A binder for this site on an ATPase from a Flavobacteriales bacterium faced a mixed chemical problem. Aromatic and aliphatic side chains lay among charged groups, across both helices and loops. Covering nonpolar surface is generally favorable, but polar groups stripped of water need new partners. All structures and binding effects described here came from computation rather than measurement.

Target sequence: MASKIRLPMKMVITGPECSGKTTLSKKIADYFHVKRNLEYARFYLNKLTREYKKNDLLHIAKKQLISEIDCKILDTDLITIKIWSEYKYGDCHHWIKDQIVKQQNENRVYLLCKPDIKWEADKLREHPFSRNILYELYEKELNTLNHEYYVVDKNNPIKFYKKYLD

The starting minibinder, 77 residues long: QPVDYENLPEPEARRRFLEHLREKRRMLAEARRAGDSPEIRARIAALESILEIMERYERERRYKEYFEGFNRYPGAN

Co-folded model of the target and the binder:
């Protein structure tokens, strides 16, 4: 009477900004009635009254990691913050990189969102980053970390994602 | 006045892209001069990954494509 024991699964919706990540994560979480982790960066940066610095990304990363513990659907994770830090500053705080390495032992499945050709306005955005370059960096990082990932086809109905939730 | 990144004329897209490319090249050159440590080697690797993609964009003259959906958090410079 042995059952397979599997680490608690997390589905991570990732990809460049303006790629529909937040909308998709909300639809999946609502449809399957599971807890979703929000992107803490939006909350933190919206309240910040100064230009953010590299240490602000470390703060964001620590809060994001704590808040995702009990969630099944993640609207981004630490990989987003690493890519962001490396793109902007050329490096990333070692703590963030250490946590990402540890997360290779977790049961995470990534849904990678392609950048939308159409630009989507967001009050937190003044100028877009290069979504196409960021998409390539995301794909490279997921491959380097040997994470299971699937590129999102937005024509798929939400029920399609059930096969990745167990 | 806000820049309309979705409709940049080709010469302006090229000029802005080259500014971004030069900044990344400068950061890599600085990292290479900073010494030899695991932290510096990691920084070099990160910048080389970014530059590999950006240099391909420059060779293929994909300047407007670089700015499609280009996005920035508030408070970034």
């Amino acid at each position: 009477m042995a059952s397979k024991i599997r680490l608690p699964m997390k589905m991570v919706i990732t990809g460049p900004e303006c790629s529909g990540k937040t909308t998709l994560s909300k639809k999946i979480a609502d449809y399957f009635h599971v807890k979703r982790n929000l992107e803490y960066a939006r909350f933190y940066l919206n309240k910040l009254t100064r230009e953010y610095k590299k240490n602000d990304l470390l703060h964001i990363a620590k809060k994001q990691l704590i808040s995702e513990i009990d969630c099944k659907i993640l609207d981004t994770d630490l990989i987003t913050i690493k890519i962001w830090s490396e793109y902007k500053y050329g490096d990333c705080h070692h703590w963030i990189k250490d946590q990402i390495v540890k997360q290779q032992n977790e049961n995470r499945v990534y849904l990678l969102c392609k950048p939308d050709i159409k630009w989507e306005a967001d009050k937190l955005r003044e100028h877009p980053f290069s979504r196409n370059i960021l998409y390539e960096l995301y794909e490279k990082e997921l491959n380097t970390l040997n994470h299971e990932y699937y590129v999102v086809d937005k024509n798929n109905p939400i029920k399609f994602y059930k096969k990745y939730l167990d | 006045q806000p820049v309309d990144y979705e409709n940049l004329p080709e010469p302006e897209a090229r000029r802005r892209f080259l500014e971004h490319l030069r900044e990344k090249r400068r950061m890599l050159a600085e990292a290479r001069r900073a010494g030899d440590s695991p932290e510096i080697r990691a920084r070099i690797a990160a910048l080389e990954s970014i530059l590999e993609i950006m240099e391909r964009y420059e060779r293929e003259r994909r300047y407007k494509e670089y700015f499609e959906g280009f996005n920035r958090y508030p408070g970034a410079n």

From the binder's first helix, Lys24 and Met27 met target Tyr87 and Tyr89. The second helix laid Ile50 and Ile53 against target Tyr87, Ile133 and Leu137, with polar contacts alongside. Tyr66 in the third helix hydrogen-bonded to target Tyr87, and the binder's tail followed the target loop around Phe129.

The first variant combined Met27Val, Ser49Thr and Arg56Asn, and its predicted affinity was far lower. The original residues had supplied packing against target Tyr89, a hydrogen bond to Lys140 and a salt bridge to Glu136, respectively. Shortening residues 27 and 56 may have left their partners out of reach, but no reliable complex emerged to show it.

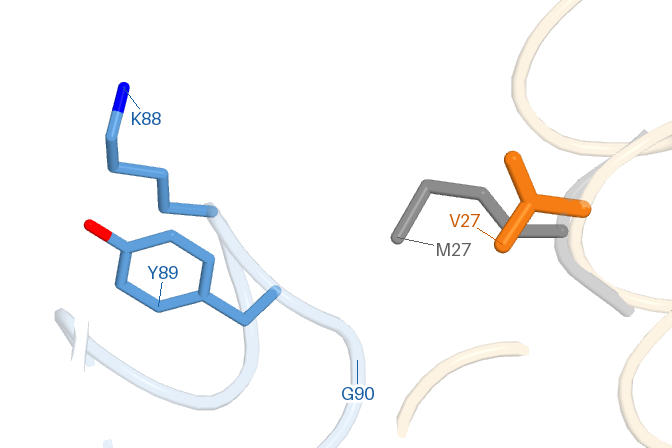
Met27Val overlaid on the earlier pose near target Lys88, Tyr89 and Gly90, with the old side chain gray, the new one orange and target residues blue. In every panel, a dashed line is a polar contact in that particular model; the text follows the consensus of the predictions, so the two can differ.

Arg56Phe, Phe70Glu and Asn71Lys also lowered predicted affinity greatly. Phenylalanine could not replace the salt bridge to target Glu136, and glutamate put a charge where the tail's ring had rested on target Pro128, Phe129 and Ser130. Binder Asn71 had lain against target Arg125. The new placement was too uncertain to assign blame.

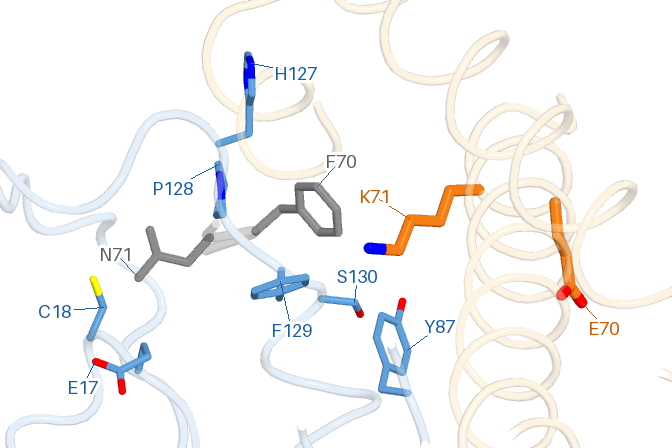
Asn71Lys and Phe70Glu overlaid on the earlier pose, near target His127, Pro128, Phe129 and Ser130.

With Lys24Ser, Leu47Phe and Glu65Arg, predicted affinity was again far lower, and the binder could not be placed confidently. Serine was probably too short to reach the backbone of target Tyr87, while phenylalanine may have crowded target Gly90. Binder Glu65 had bonded to target Asn132 through its backbone, which arginine could in principle also do.

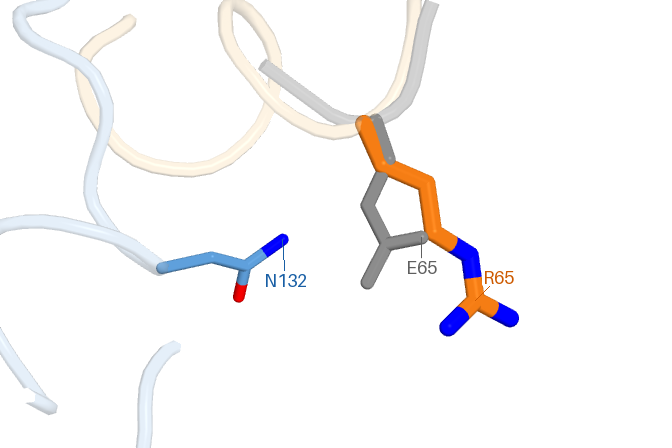
Glu65Arg overlaid on the earlier pose beside target Asn132.

Pairing Lys24Tyr with Ile53Met gave much lower predicted affinity. The swaps removed the amine that bonded to target Tyr87 and put a flexible chain where a branched one had fitted against target Ile133 and Leu137. Without a dependable structure, either could have been responsible. The starting sequence remained the working design.

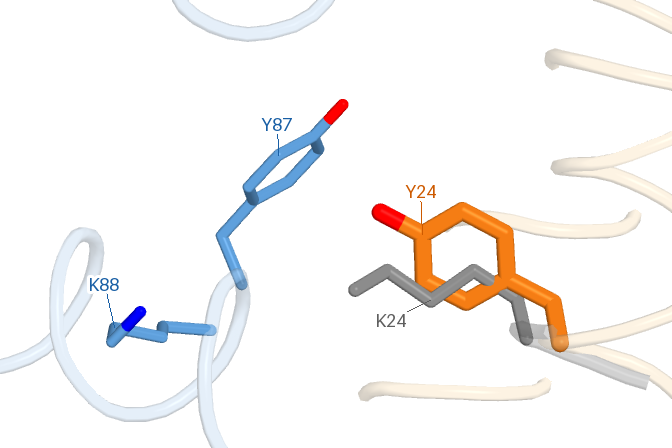
Lys24Tyr overlaid on the earlier pose beside target Tyr87 and Lys88.

Arg43Lys, Ala46Thr and Arg62Met raised predicted affinity, and this variant became the working design. In the second helix, Lys43 exchanged a salt bridge with target Asp91 for a hydrogen bond to the backbone of Tyr89. Thr46 kept alanine's contact with target Glu86 and also reached Gly90, while Met62, in a loop, had no stable partner. A closer fit around the glycine, which leaves backbone accessible, may have outweighed the lost charge pairing, including that of binder Glu52 with target Lys140.

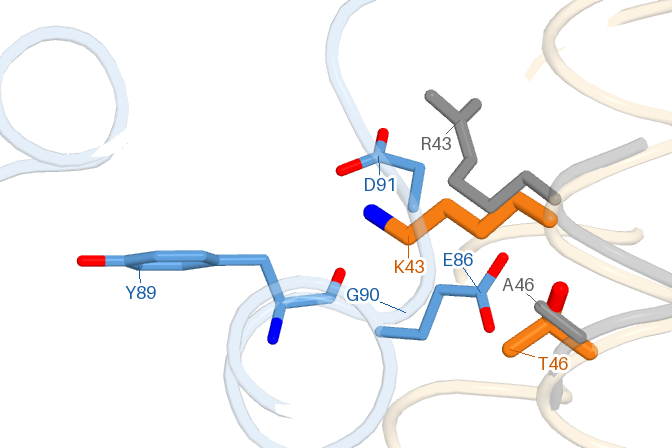
Arg43Lys and Ala46Thr with target Glu86, Tyr89, Gly90 and Asp91.

The next variant carried Lys43Arg, Gly69Ala and Arg72Glu, and predicted affinity was lower. In a different pose, Arg43 kept the bond to target Tyr89 and regained the Asp91 salt bridge. However, tail positions 69 and 72 lost their contacts with target Arg131 and Glu126, so the cost plausibly lay in the tail.

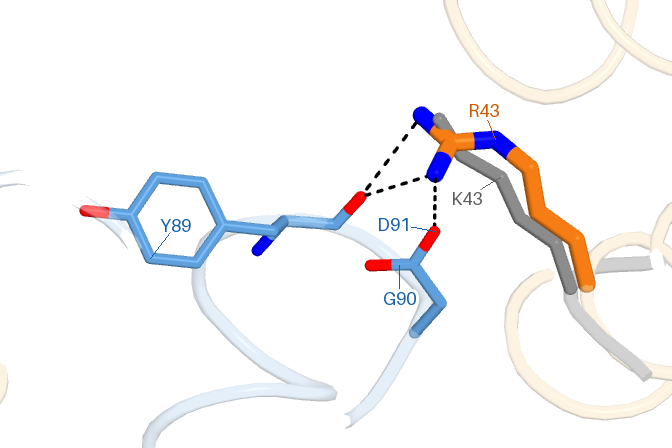
Lys43Arg with target Tyr89, Gly90 and Asp91.

Lys43Val, Ala76Asp and Asn77Leu brought a large drop in predicted affinity. Valine still touched target Gly90 and Asp91, but its side chain could not donate a hydrogen bond to Tyr89, and the binder sat differently. The replaced tail residues had made little or no contact, which pointed toward position 43 without isolating it.

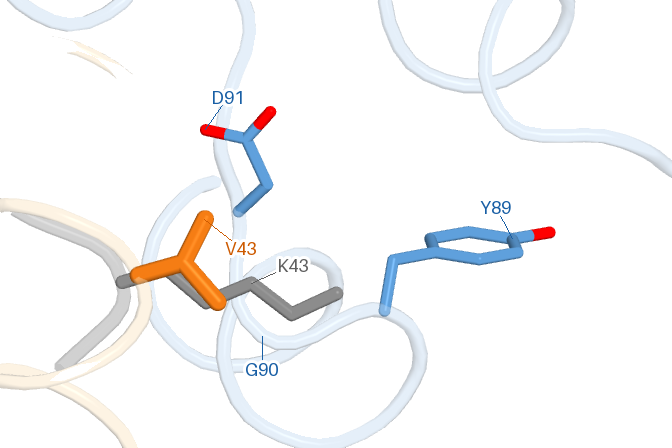
Lys43Val with target Tyr89, Gly90 and Asp91.

After Lys24Trp, Arg72Glu and Pro74Glu, predicted affinity was lower. Tryptophan spread across target Glu86, Tyr87 and Gly90 in a changed pose but lacked lysine's bond to the Tyr87 backbone. Neither glutamate found a lasting partner, and the contact with target Glu126 disappeared. Broader packing apparently did not repay these losses.

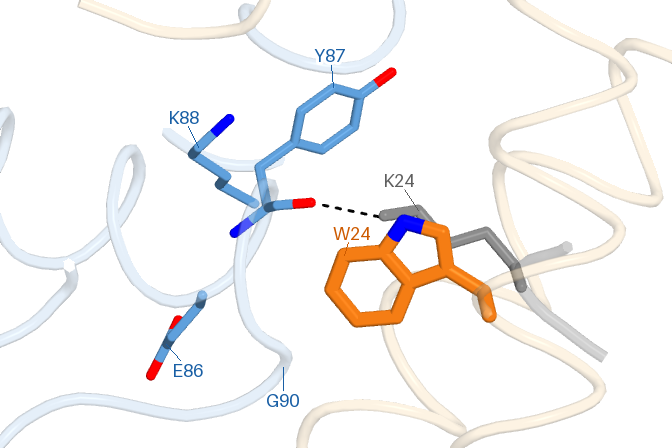
Lys24Trp with target Glu86, Tyr87, Lys88 and Gly90.

Glu23His, Glu68Arg and Pro74Phe gave higher predicted affinity, and all were carried into the working design. Phe74 settled against target Trp84, where proline had made no steady contact. Arg68 met target Pro115, paired with Glu120 and bonded to Asn132 through its own backbone, while His23 only grazed target Lys88. The binder shifted, gaining hydrogen bonds that included one from its His20 to target Tyr87, and losing contact with target Leu137. Aromatic packing and charge pairing were both plausible contributors.

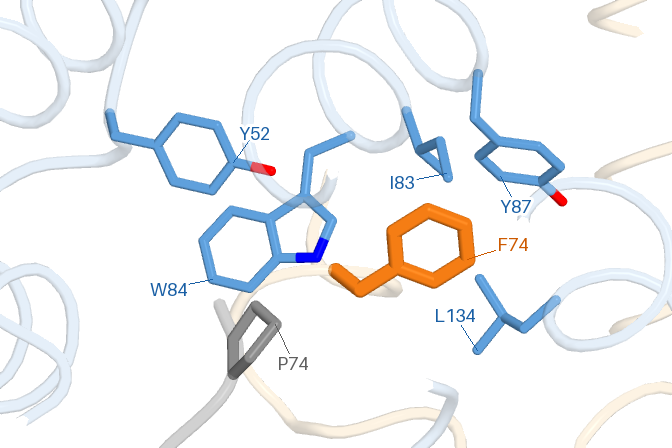
Pro74Phe near target Tyr52, Trp84 and Tyr87, with the old binder overlaid on the new pose.

Glu65Asn together with Gly69His made predicted affinity far lower. Binder Gly69 had formed a backbone hydrogen bond with target Glu17, whereas histidine merely brushed that region, and Asn65 lost a faint contact with target Asn132. Glycine permits backbone shapes that other residues resist, so replacing it may have caused the accompanying shift, which broke bonds to target Tyr87, Tyr89 and Arg131.

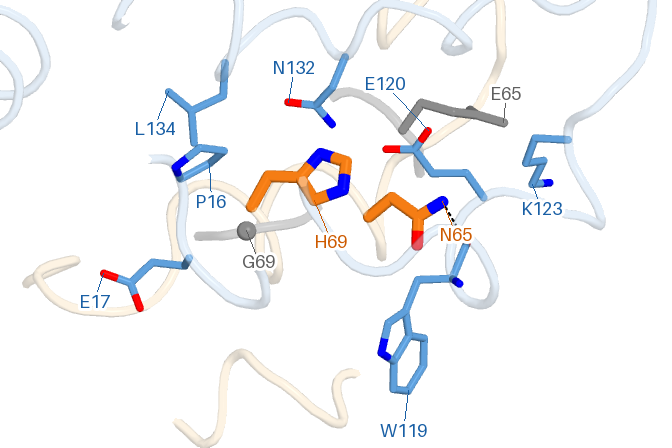
Gly69His and Glu65Asn near target Glu17, Glu120, Asn132 and Leu134.

For Arg68Tyr, Phe74Thr and Asn77Asp, predicted affinity was lower. Tyr68 could not keep the salt bridge to target Glu120, Thr74 left target Trp84, and Asp77 had no partner. Packing against target Leu137 returned, but the hydrogen bonds acquired with Arg68 and Phe74 vanished, suggesting that one or both had supported the shifted pose.

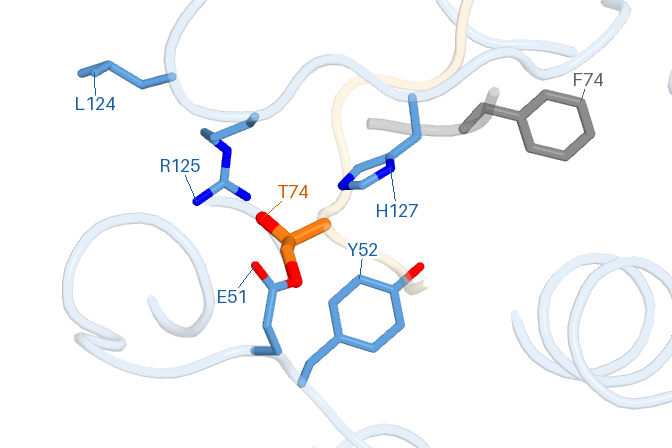
Phe74Thr near target Glu51, Tyr52 and Arg125, with the old binder overlaid on the new pose.

Thr46Ala, Arg68Glu and Asn71Ile lowered predicted affinity sharply. Alanine no longer reached target Gly90, and isoleucine lost asparagine's hydrogen bond to target Glu17. Glu68 retained its backbone bond to target Asn132 but gave up Pro115 and Glu120, illustrating how a backbone contact can survive a charge reversal that destroys a salt bridge.

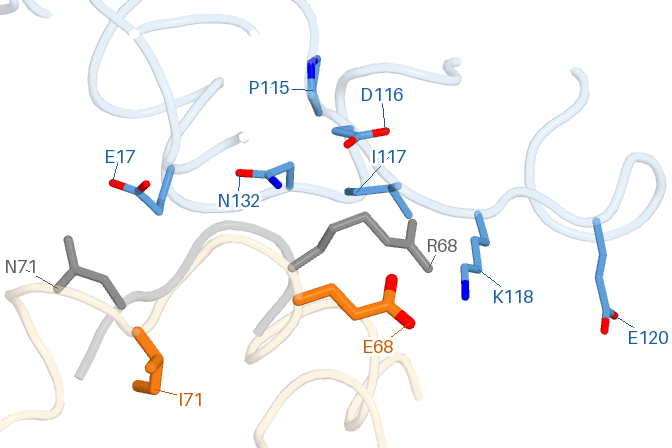
Arg68Glu and Asn71Ile near target Glu17, Pro115, Glu120 and Asn132.

A variant with Met27Glu, Tyr73Met and Asn77Lys had much lower predicted affinity. Charged Glu27 scarcely met target Tyr89, whose ring probably suited methionine better. Binder Tyr73 had by now lain against target Leu45 and Asn46, with a backbone bond to Tyr52, but Met73 moved to target Trp84. Lys77 made no stable contact, and the shifted binder lost hydrogen bonds from His20 and Lys43.

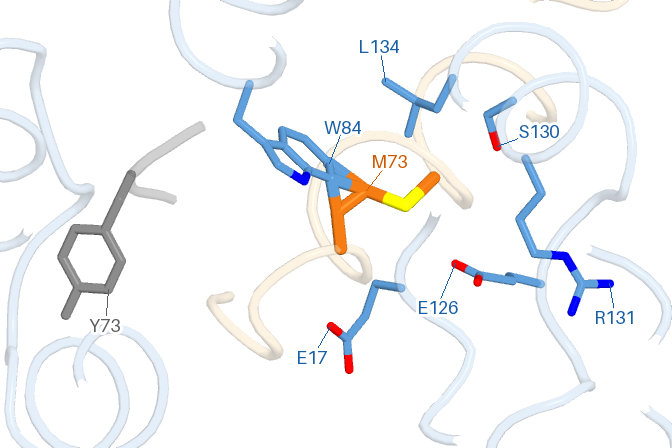
Tyr73Met near target Glu17, Trp84 and Leu134, with the old binder overlaid on the new pose.

With Pro9Ser and Tyr73Phe, predicted affinity was higher, and both swaps entered the working design. Phe73 kept the contact with target Leu45 and the backbone bond to Tyr52 while releasing Asn46, so the tyrosine hydroxyl appeared dispensable. Ser9 had no lasting target contact, and binder Tyr57 gained packing against target Glu136. These contacts did not clearly explain the gain.

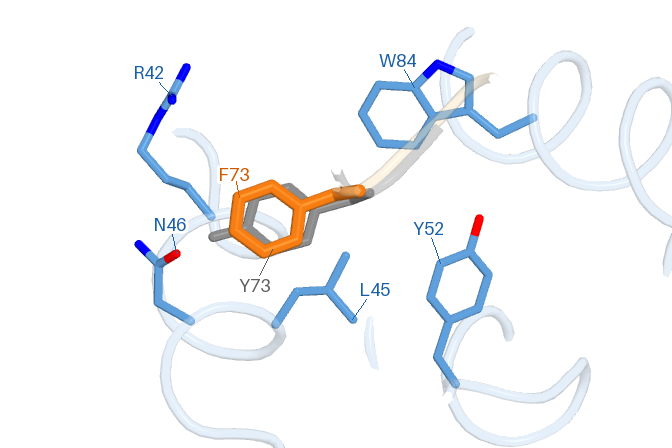
Tyr73Phe with target Arg42, Leu45, Asn46, Tyr52 and Trp84.

Ile53Met, Met62Phe and Phe70Ile left predicted affinity far lower. Met53 kept target Ile133 but traded Glu136 for Leu137. Position 62 lost the packing it had acquired against target Phe129, and Ile70 met target Leu134 instead of Tyr87 and Ile133. Every swap preserved nonpolar character, so shape probably mattered as well.

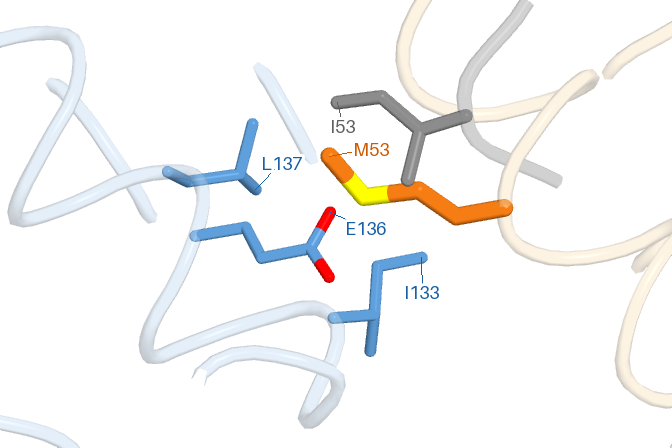
Ile53Met with target Ile133, Glu136 and Leu137.

Combining Lys43Gln and Tyr66Asn produced much lower predicted affinity. The new residues still touched target Gly90 and Ile133, respectively, but the hydrogen bonds to target Tyr89 and Tyr87 were gone and the binder shifted. Amides can form such bonds, but these shorter side chains may have lacked the reach.

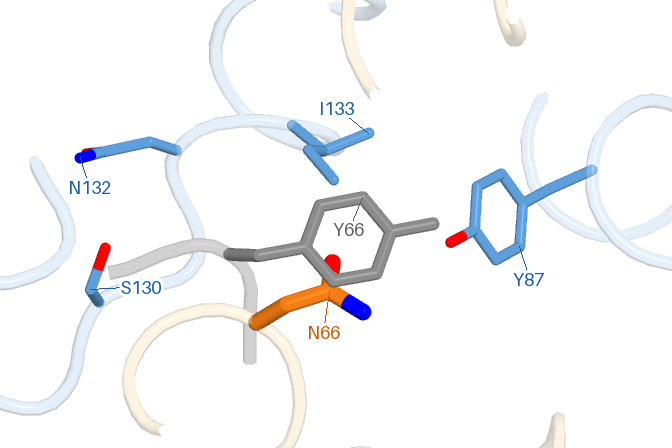
Tyr66Asn with target Tyr87, Ser130, Asn132 and Ile133.

The best design overall carried Pro9Ser, Glu23His, Arg43Lys, Ala46Thr, Arg62Met, Glu68Arg, Tyr73Phe and Pro74Phe, and its predicted affinity was far higher than that of the start.

Its sequence: QPVDYENLSEPEARRRFLEHLRHKRRMLAEARRAGDSPEIRAKIATLESILEIMERYERERMYKEYFRGFNRFFGAN

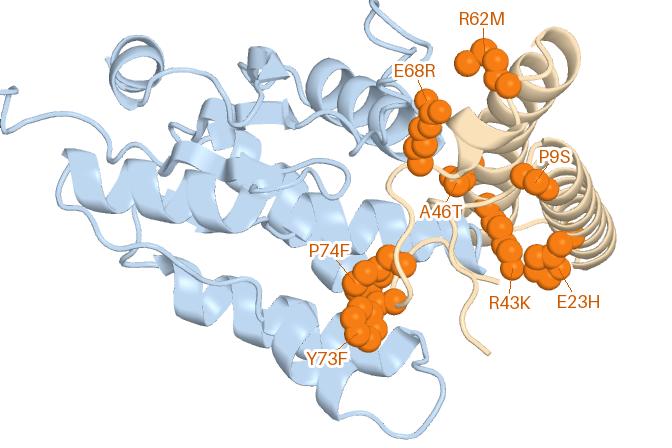
The final complex, with the target pale blue, the binder pale orange and side chains that differ from the start as orange spheres.

Because swaps always came in groups, preferences at single positions remained inferences. The predictions favored long hydrogen-bond donors, binder Lys24 and Lys43, directed at the backbone of target Tyr87 and Tyr89, with binder Met27 against the latter and Thr46 beside target Glu86 and Gly90. Around target Tyr87, Ile133 and Glu136, they favored keeping the binder's branched Ile50 and Ile53, aromatic Tyr66 and Phe70, and positive Arg56.

In the binder's loops and tail, the preferred residues were flexible Met62 against target Phe129, glycine at 69, and phenylalanines at 73 and 74 against target Leu45 and Trp84. Arginine was favored at 68, although in the final model it bonded to the backbone of target Phe129 rather than pairing with Glu120. The predictions argued against shortening the donors, putting charges on nonpolar contacts, and treating hydrophobic side chains of different shapes as interchangeable.